User: A loop histidine, with an arginine right beside it, marks this site on the TFIIB cyclin-like domain-containing protein of Natrarchaeobaculum sulfurireducens. I have a 64-residue helical minibinder for it.

Target: MMAEKRTIAELTGEHTLPIPAEKYLDRFTDILDVEDTVAGLARSYLEALAEARQGSSPSALAAGALWAAANTGDGETSQAAICEVSHRSDIQIRKIANTALEEHDA

Starting binder: NSDDELIEEIREIKEQLFSIKNMLTEELKSSKVSGEEKEKIEERIEIIEDKINYLSFLLDELEN

In silico complex, binder last:
């Protein structure tokens, strides 16, 4: 029985563990049917972003890491598709992806 | 079913978030918004996008 309704603030503020960026990345790669090699590269970019202590939210980090990987890898996954599944702007995704590329190559 | 009620409640909240996001996005298009006000509205939109992603993830978990 769900005893009471919850607002968004209550759902996110009740000390539940946040969903890690890796789980969002898994979700996006599954929805978009991303190839394993590109998905693996995206995970390495996500690790680079974590080391850089990038302040963006977990879902934005995942989306940006995925774009960095898709843009570097083969290009079958479009930026528009990533923006659609992640509900993020192309400007934000490109900014995060550029940071990922810089940190990964450093 | 209590799971069905939870799923419907999450969908309703998600719909409300999309409505708020749309309203804020239209406000950004107004020529009356200053740079500082524009940044605050953009921050609110990003928070809403975070919550939409969170709820979308939860719905996928509950429906699978």
């Amino acid at each position: 029985m769900m005893a009471e309704k919850r607002t968004i603030a209550e759902l996110t503020g009740e000390h539940t563990l946040p969903i890690p960026a890796e789980k969002y990345l898994d979700r996006f790669t599954d929805i978009l049917d991303v190839e394993d090699t590109v998905a693996g590269l995206a995970r390495s970019y996500l690790e680079a972003l974590a080391e850089a202590r990038q302040g963006s939210s977990p879902s934005a980090l995942a989306a940006g890491a995925l774009w960095a990987a898709a843009n570097t890898g083969d290009g079958e996954t479009s930026q528009a598709a990533i923006c659609e599944v992640s509900h993020r702007s192309d400007i934000q995704i490109r900014k995060i992806a550029n940071t990922a590329l810089e940190e990964h190559d450093a | 079913n209590s799971d069905d009620e939870l799923i419907e409640e999450i969908r309703e909240i998600k719909e409300q978030l999309f409505s708020i996001k749309n309203m804020l996005t239209e406000e950004l298009k107004s020529s009356k918004v200053s740079g500082e006000e524009k940044e605050k509205i953009e921050e609110r939109i990003e928070i809403i996008e975070d919550k939409i992603n969170y709820l979308s993830f939860l719905l996928d978990e509950l429906e699978n």

How should I read the comparisons?

Expert: Every structure and change in binding here is computed by a model, not measured. Each variant is built on the running best and compared with it. Substitutions are in the binder, and the residues they contact, such as that His87 and Arg88, are the target's.

User: Take Ser2Pro/Phe18Tyr. Ser2 has no lasting contact, and Phe18 rests against His87. Beneficial, detrimental or neutral?

Expert: Predicted to be detrimental. Tyr18 stays against His87 and adds a hydrogen bond, while Pro2 remains clear of the target. The bond may not repay the cost of burying a hydroxyl, though the proline could also be responsible.

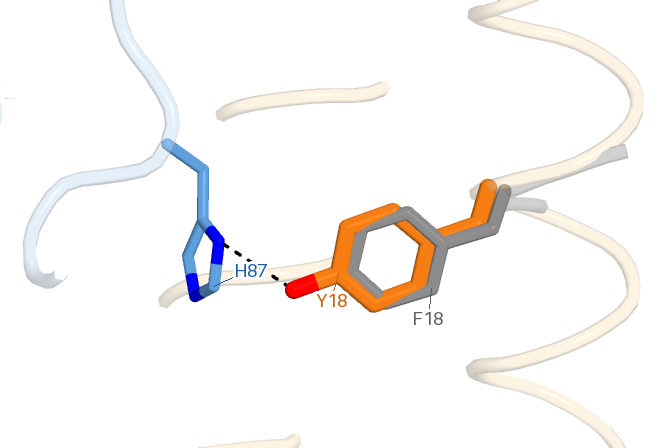
Phe18Tyr beside His87, with the old side chain gray, the new one orange and target residues blue. Only one of the repeated predictions is pictured each time, with dashes for its possible hydrogen bonds; only those that persist from model to model count as bonds in the text.

User: Lys51 grazes Thr12. Tyr54 lies against Thr12 and Ile19, with a backbone hydrogen bond to Tyr24. Does Lys51Leu/Tyr54Leu weaken or strengthen the grip?

Expert: Neither, the modelled grip is essentially unchanged. Leu54 keeps only the hydrogen bond, and Leu51 makes no lasting contact. The binder repositions and its Leu58 meets Leu11, perhaps offsetting the lost packing.

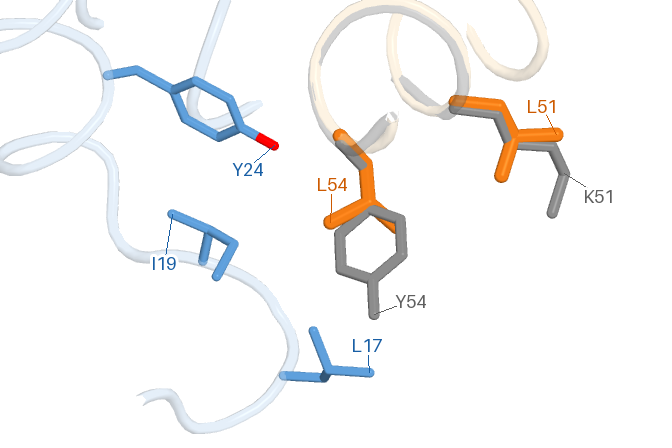
Lys51Leu/Tyr54Leu near Leu17, Ile19 and Tyr24, with the old binder overlaid on the new pose.

User: Ser56 brushes Arg27 and His87, and Phe57 sits against Ile19, Lys23 and Arg27. Does Ser56Gln/Phe57Trp help or hurt?

Expert: It is predicted to hurt badly, leaving no reliable binding arrangement. Both side chains grow, so crowding is plausible, but neither can be singled out.

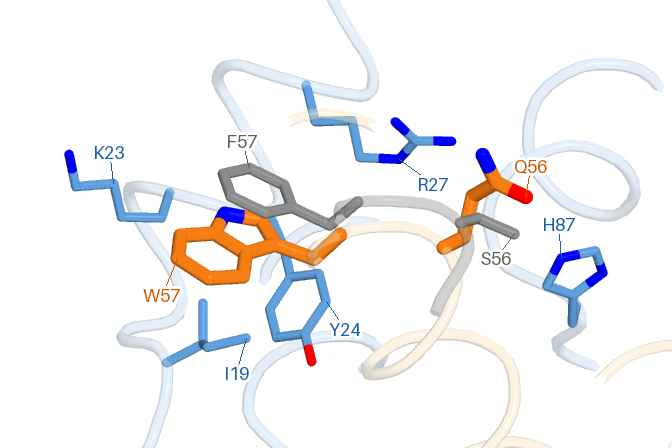
Ser56Gln/Phe57Trp with Ile19, Lys23, Tyr24, Arg27 and His87.

User: Asp50Tyr/Phe57Glu replaces that same ring, plus an aspartate that hydrogen-bonds to Ser57 and forms a salt bridge with Arg88. Which label fits?

Expert: Strongly detrimental, by prediction, and the binder cannot be placed with confidence. Tyrosine lacks the charge to pair with Arg88, and glutamate probably suits Ile19 poorly.

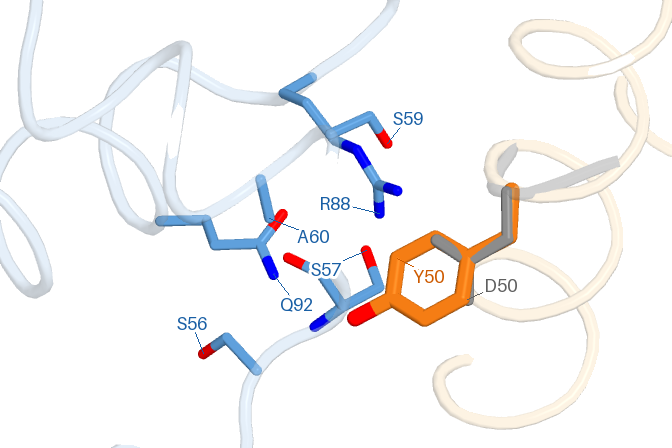
Asp50Tyr, overlaid on the earlier pose, near the target's Ser57, Ser59, Arg88 and Gln92.

User: Leu55 has no regular partner, and Asp60 forms a salt bridge with Arg27. What does Leu55Gln/Asp60Asn do to the grip?

Expert: It greatly weakens the predicted grip, and no dependable pose emerges. Asparagine gives up the charge facing Arg27, and losing the leucine may disturb the binder's own packing.

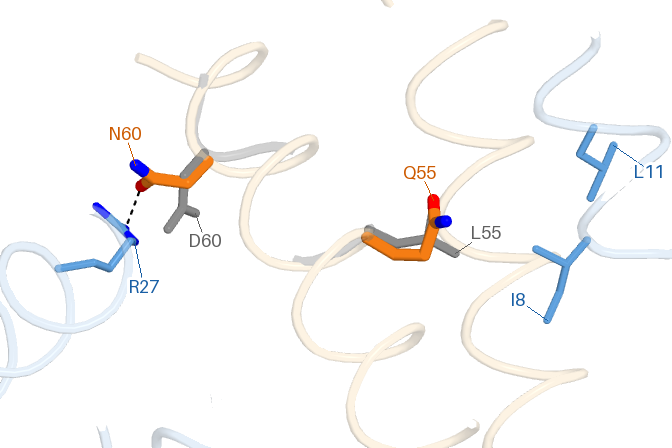
Leu55Gln/Asp60Asn with Ile8, Leu11 and Arg27.

User: Phe18Tyr/Lys51Ile changes the ring against His87 and the lysine skimming Thr12. Help or hurt?

Expert: It hurts, the model predicts. Tyr18 again hydrogen-bonds to His87, Ile51 finds no partner, and the binder moves. Both variants with Tyr18 fall behind, which casts suspicion on it without isolating it.

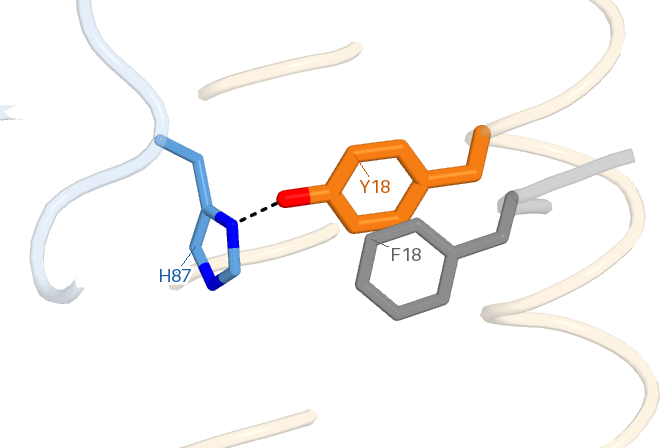
Phe18Tyr next to His87.

User: Leu17 makes no consistent contact, and Glu46 just reaches Arg88 and Gln92. How would you label Leu17Phe/Glu46His?

Expert: Neutral, as computed. Phe17 meets Ile8, His46 leans on Gln92, and the binder's Phe57 adds Tyr24. These contacts bring no clear gain, and the glutamate seems to contribute little in this design.

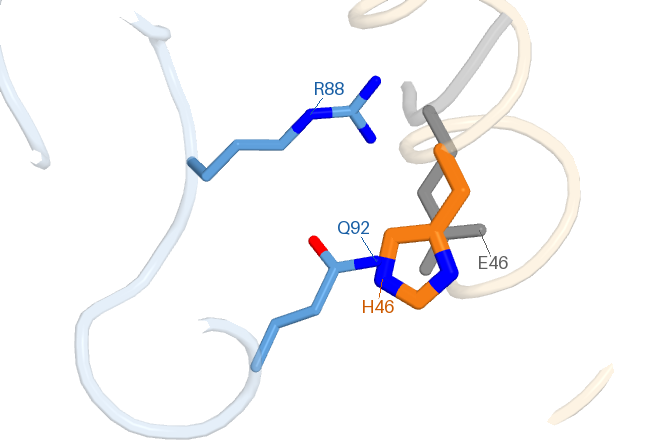
Glu46His beside Arg88 and Gln92.

User: Neither leucine in Leu6Ala/Leu55Ala touches the target consistently. Weaker or stronger?

Expert: Weaker, in the prediction. Ala6 grazes Ile8, Ala55 meets Leu11, and the binder's Lys51 hydrogen-bonds to the backbone of Leu11 and Gly13. Those gains don't explain the decline; the leucines may support the binder's fold.

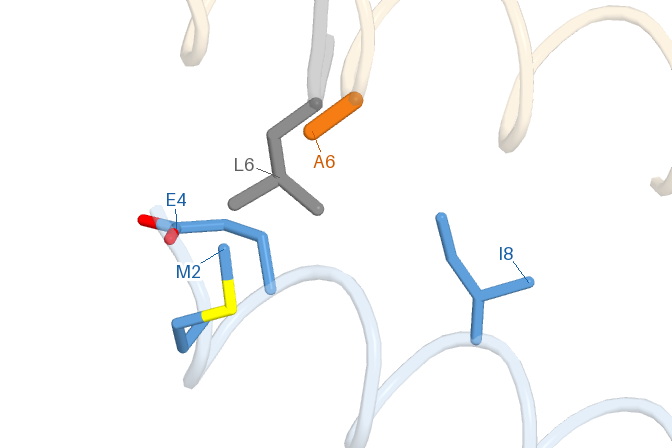
Leu6Ala near Met2, Glu4 and Ile8.

User: Glu49 lies along His87 and Arg88, forming a salt bridge with the latter. Asn53 contacts Tyr24, Ser59 and Ser86, hydrogen-bonding to the Ser86 backbone. Does Glu49Ile/Asn53His help or hurt?

Expert: Neither is predicted. Ile49 keeps the packing without the salt bridge. His53 keeps Tyr24 and the Ser86 bond, trading Ser59 for Phe28 and His87. The binder's Tyr54 loses its backbone bond, and Asp50 loses Ser57 and Arg88, but Glu46 takes over both, which may compensate.

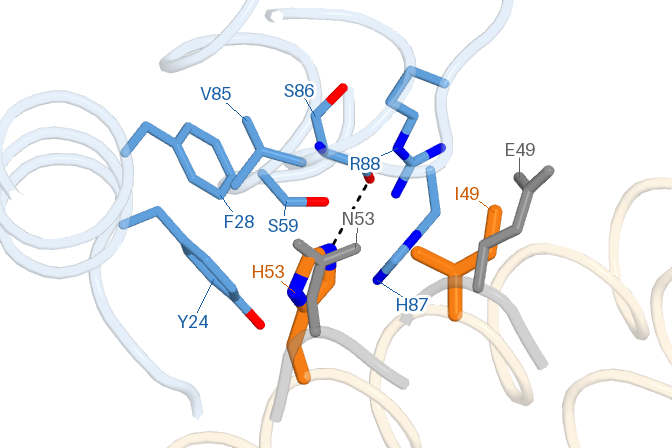
Glu49Ile/Asn53His among Tyr24, Phe28, Ser59, Ser86, His87 and Arg88.

User: Asp50Asn/Ser56Ala alters the aspartate holding Ser57 and Arg88, and the serine lightly touching Arg27 and His87. What is the label?

Expert: Predicted to be severely detrimental, with no trustworthy pose. Asparagine is close to aspartate in shape, so the lost charge is a likely cause, although Ala56 may contribute.

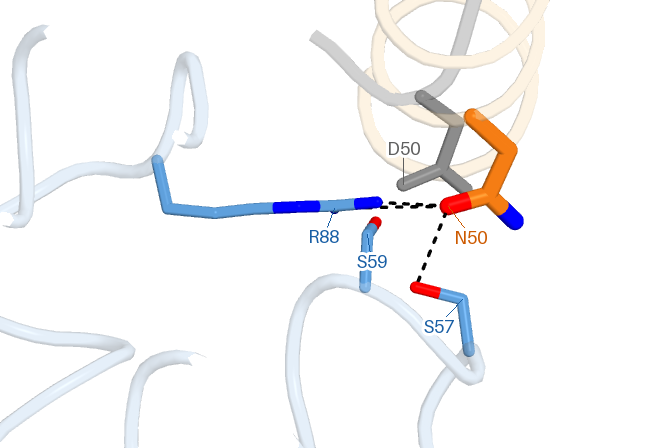
Asp50Asn near the target's Ser57, Ser59 and Arg88.

User: Glu49Val/Tyr54Phe changes the glutamate along His87 and Arg88, and the tyrosine over Thr12 and Ile19. Does the grip weaken or strengthen?

Expert: The modelled grip strengthens, making this the running best. Val49 still lies against His87 and Arg88. Phe54 loses Thr12 but keeps Ile19 and the backbone bond to Tyr24. The binder's Glu46 now forms a salt bridge with Arg88 and a hydrogen bond to Gln92, and Asp60 settles against Arg27. Position 49 apparently can do without charge, and phenylalanine may suit the nonpolar Ile19, but the credit cannot be divided.

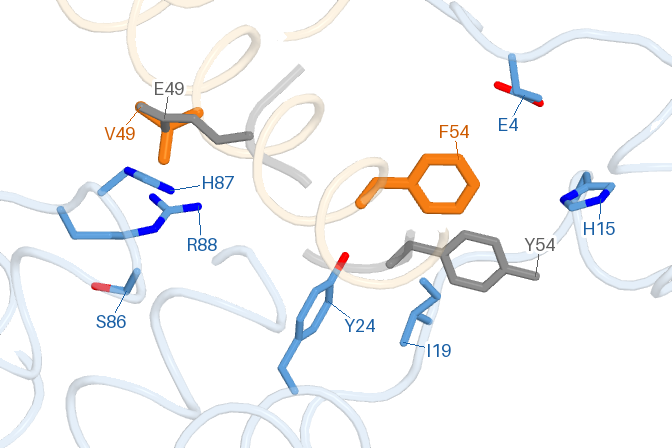
Glu49Val/Tyr54Phe with His15, Ile19, Tyr24, Ser86, His87 and Arg88.

User: Leu6 now brushes Thr7 and Ile8, and Glu46 holds Arg88 and Gln92. Does Leu6Pro/Glu46Ala help or hurt?

Expert: It is expected to hurt. Pro6 leaves the target and Ala46 scarcely reaches Arg88. The binder's Ile10 gains Leu11, but Asp60 packs less against Arg27. The lost salt bridge and a proline inside a helix are both plausible costs.

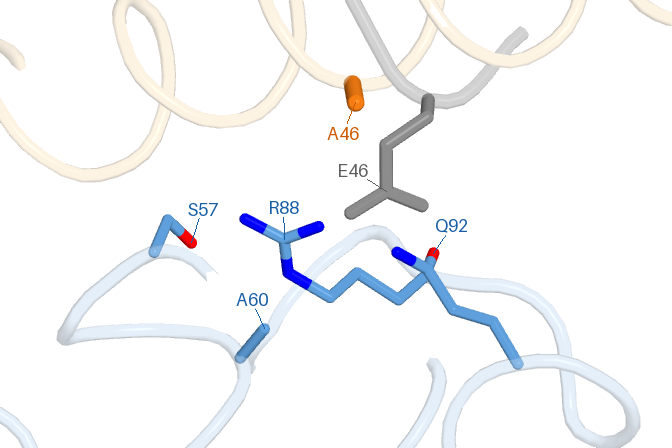
Glu46Ala near the target's Ser57, Ala60, Arg88 and Gln92.

User: Ile10 grazes Ile8, and Phe57 covers Ile19, Lys23 and Arg27. Which label for Ile10Leu/Phe57Gln?

Expert: Detrimental, according to the model. Gln57 keeps those neighbors, adds Tyr24 and hydrogen-bonds to the Lys23 backbone. Leu10 meets Leu11, while the binder's Lys21 loses its bond to the His87 backbone. A polar amide may cover this patch less well than the ring, though Leu10 could share the blame.

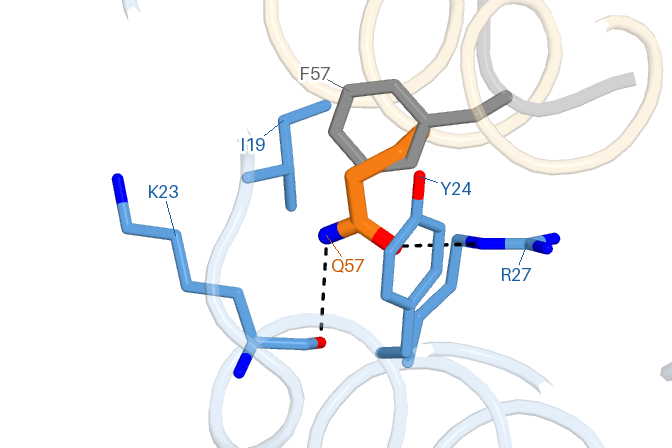
Phe57Gln among Ile19, Lys23, Tyr24 and Arg27.

User: Glu46Asp/Ser56Arg changes the glutamate bonded to Arg88 and Gln92, and the serine near Arg27 and His87. What happens to the grip?

Expert: It is predicted to weaken sharply, and the binder's placement becomes uncertain. Aspartate may be too short for those bonds, and Arg56 would bring bulk and positive charge toward Arg27.

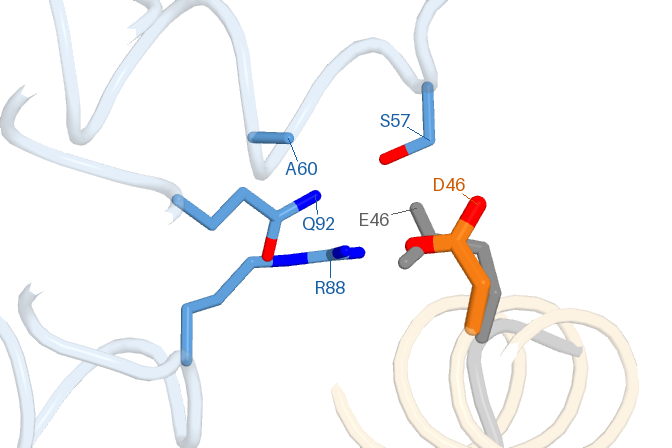
Glu46Asp, overlaid on the earlier pose, near the target's Ser57, Arg88 and Gln92.

User: Ile13 has no stable contact, and Phe18 rests on His87. Does Ile13Met/Phe18Leu help or hurt?

Expert: It helps in the prediction and becomes the running best, keeping Val49 and Phe54. Met13 reaches Ile8, while Leu18 only brushes His87. The binder's Asp3 and Glu5 form salt bridges with Arg6 and Lys5, respectively. The first helix probably engages the target's N-terminal stretch better, though neither substitution is isolated.

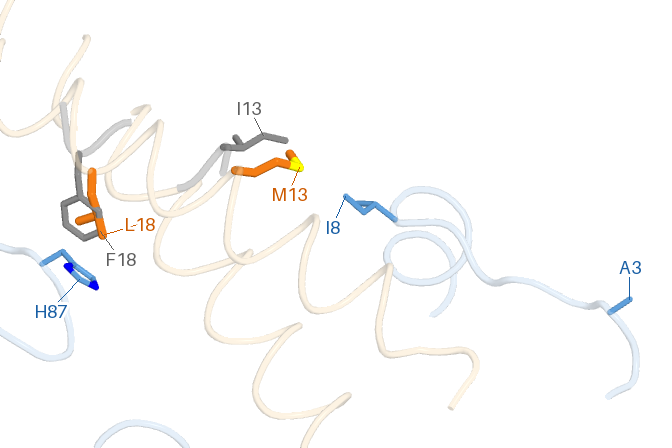
Ile13Met/Phe18Leu with Ala3, Ile8 and His87.

User: Glu36 has no persistent partner, and Ser56 still skims Arg27 and His87. Is Glu36Lys/Ser56Asp beneficial, detrimental or neutral?

Expert: Predicted to be neutral, so it is not carried forward. Lys36 stays clear of the target. Asp56 forms a salt bridge with Arg27 and a hydrogen bond to His87, and the binder's Lys14 no longer sits near the like-charged Arg27. The cost of stripping water from these charges may cancel the gain.

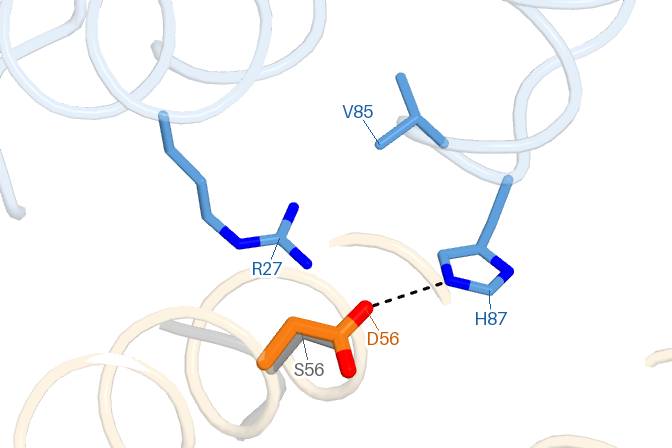
Ser56Asp with Arg27, Val85 and His87.

User: Neither residue changed in Ser19Ala/Ile48Val keeps contact with the target. Is the grip weaker or stronger?

Expert: Weaker, as modelled. The replacements make no lasting contact either, yet the binder's Asp3 loses its salt bridge to Arg6, and Glu5 and Ile10 lose their packing against Lys5 and Ile8. The effect seems indirect, perhaps through how the binder's helices fit together.

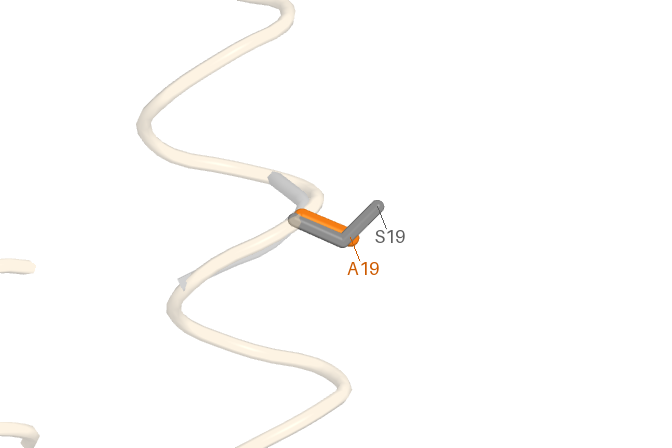
Ser19Ala, with no target residue close enough to draw.

User: Which design is best overall, and what does this target want?

Expert: The one carrying Ile13Met/Phe18Leu/Glu49Val/Tyr54Phe. It is predicted to bind far better than the start, with a confidently modelled interface.

Final binder: NSDDELIEEIREMKEQLLSIKNMLTEELKSSKVSGEEKEKIEERIEIIVDKINFLSFLLDELEN

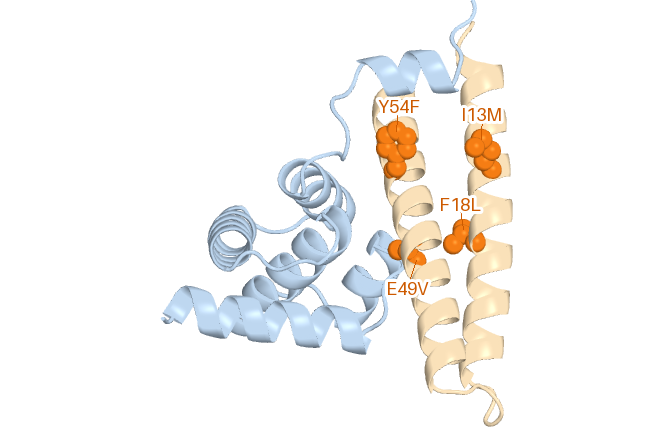
The final complex, with the target pale blue, the binder pale orange and the changed side chains as orange spheres.

The predictions favor a second helix with acids facing the target's arginines: Glu46 and Asp50 at Arg88, and Asp60 at Arg27. Between them, Val49 and Ile52 offer nonpolar surface to His87, Asn53 hydrogen-bonds to Ser59 and the Ser86 backbone, and Phe54 and Phe57 cover Ile19. On the first helix, they favor nonpolar Leu6, Ile10 and Met13 around Ile8, acidic Asp3 and Glu5 facing Arg6 and Lys5, and leucine at position 18.

Since the substitutions come in pairs, the warnings are tentative. The predictions argue against neutralizing the binder's Asp50 or Asp60, shortening Glu46 once it holds Arg88, replacing Phe57, or putting tyrosine at 18 or a long side chain at 56. They also discourage trimming hydrophobic residues such as Ile48 and Leu55, which may support the binder's fold even without touching the target.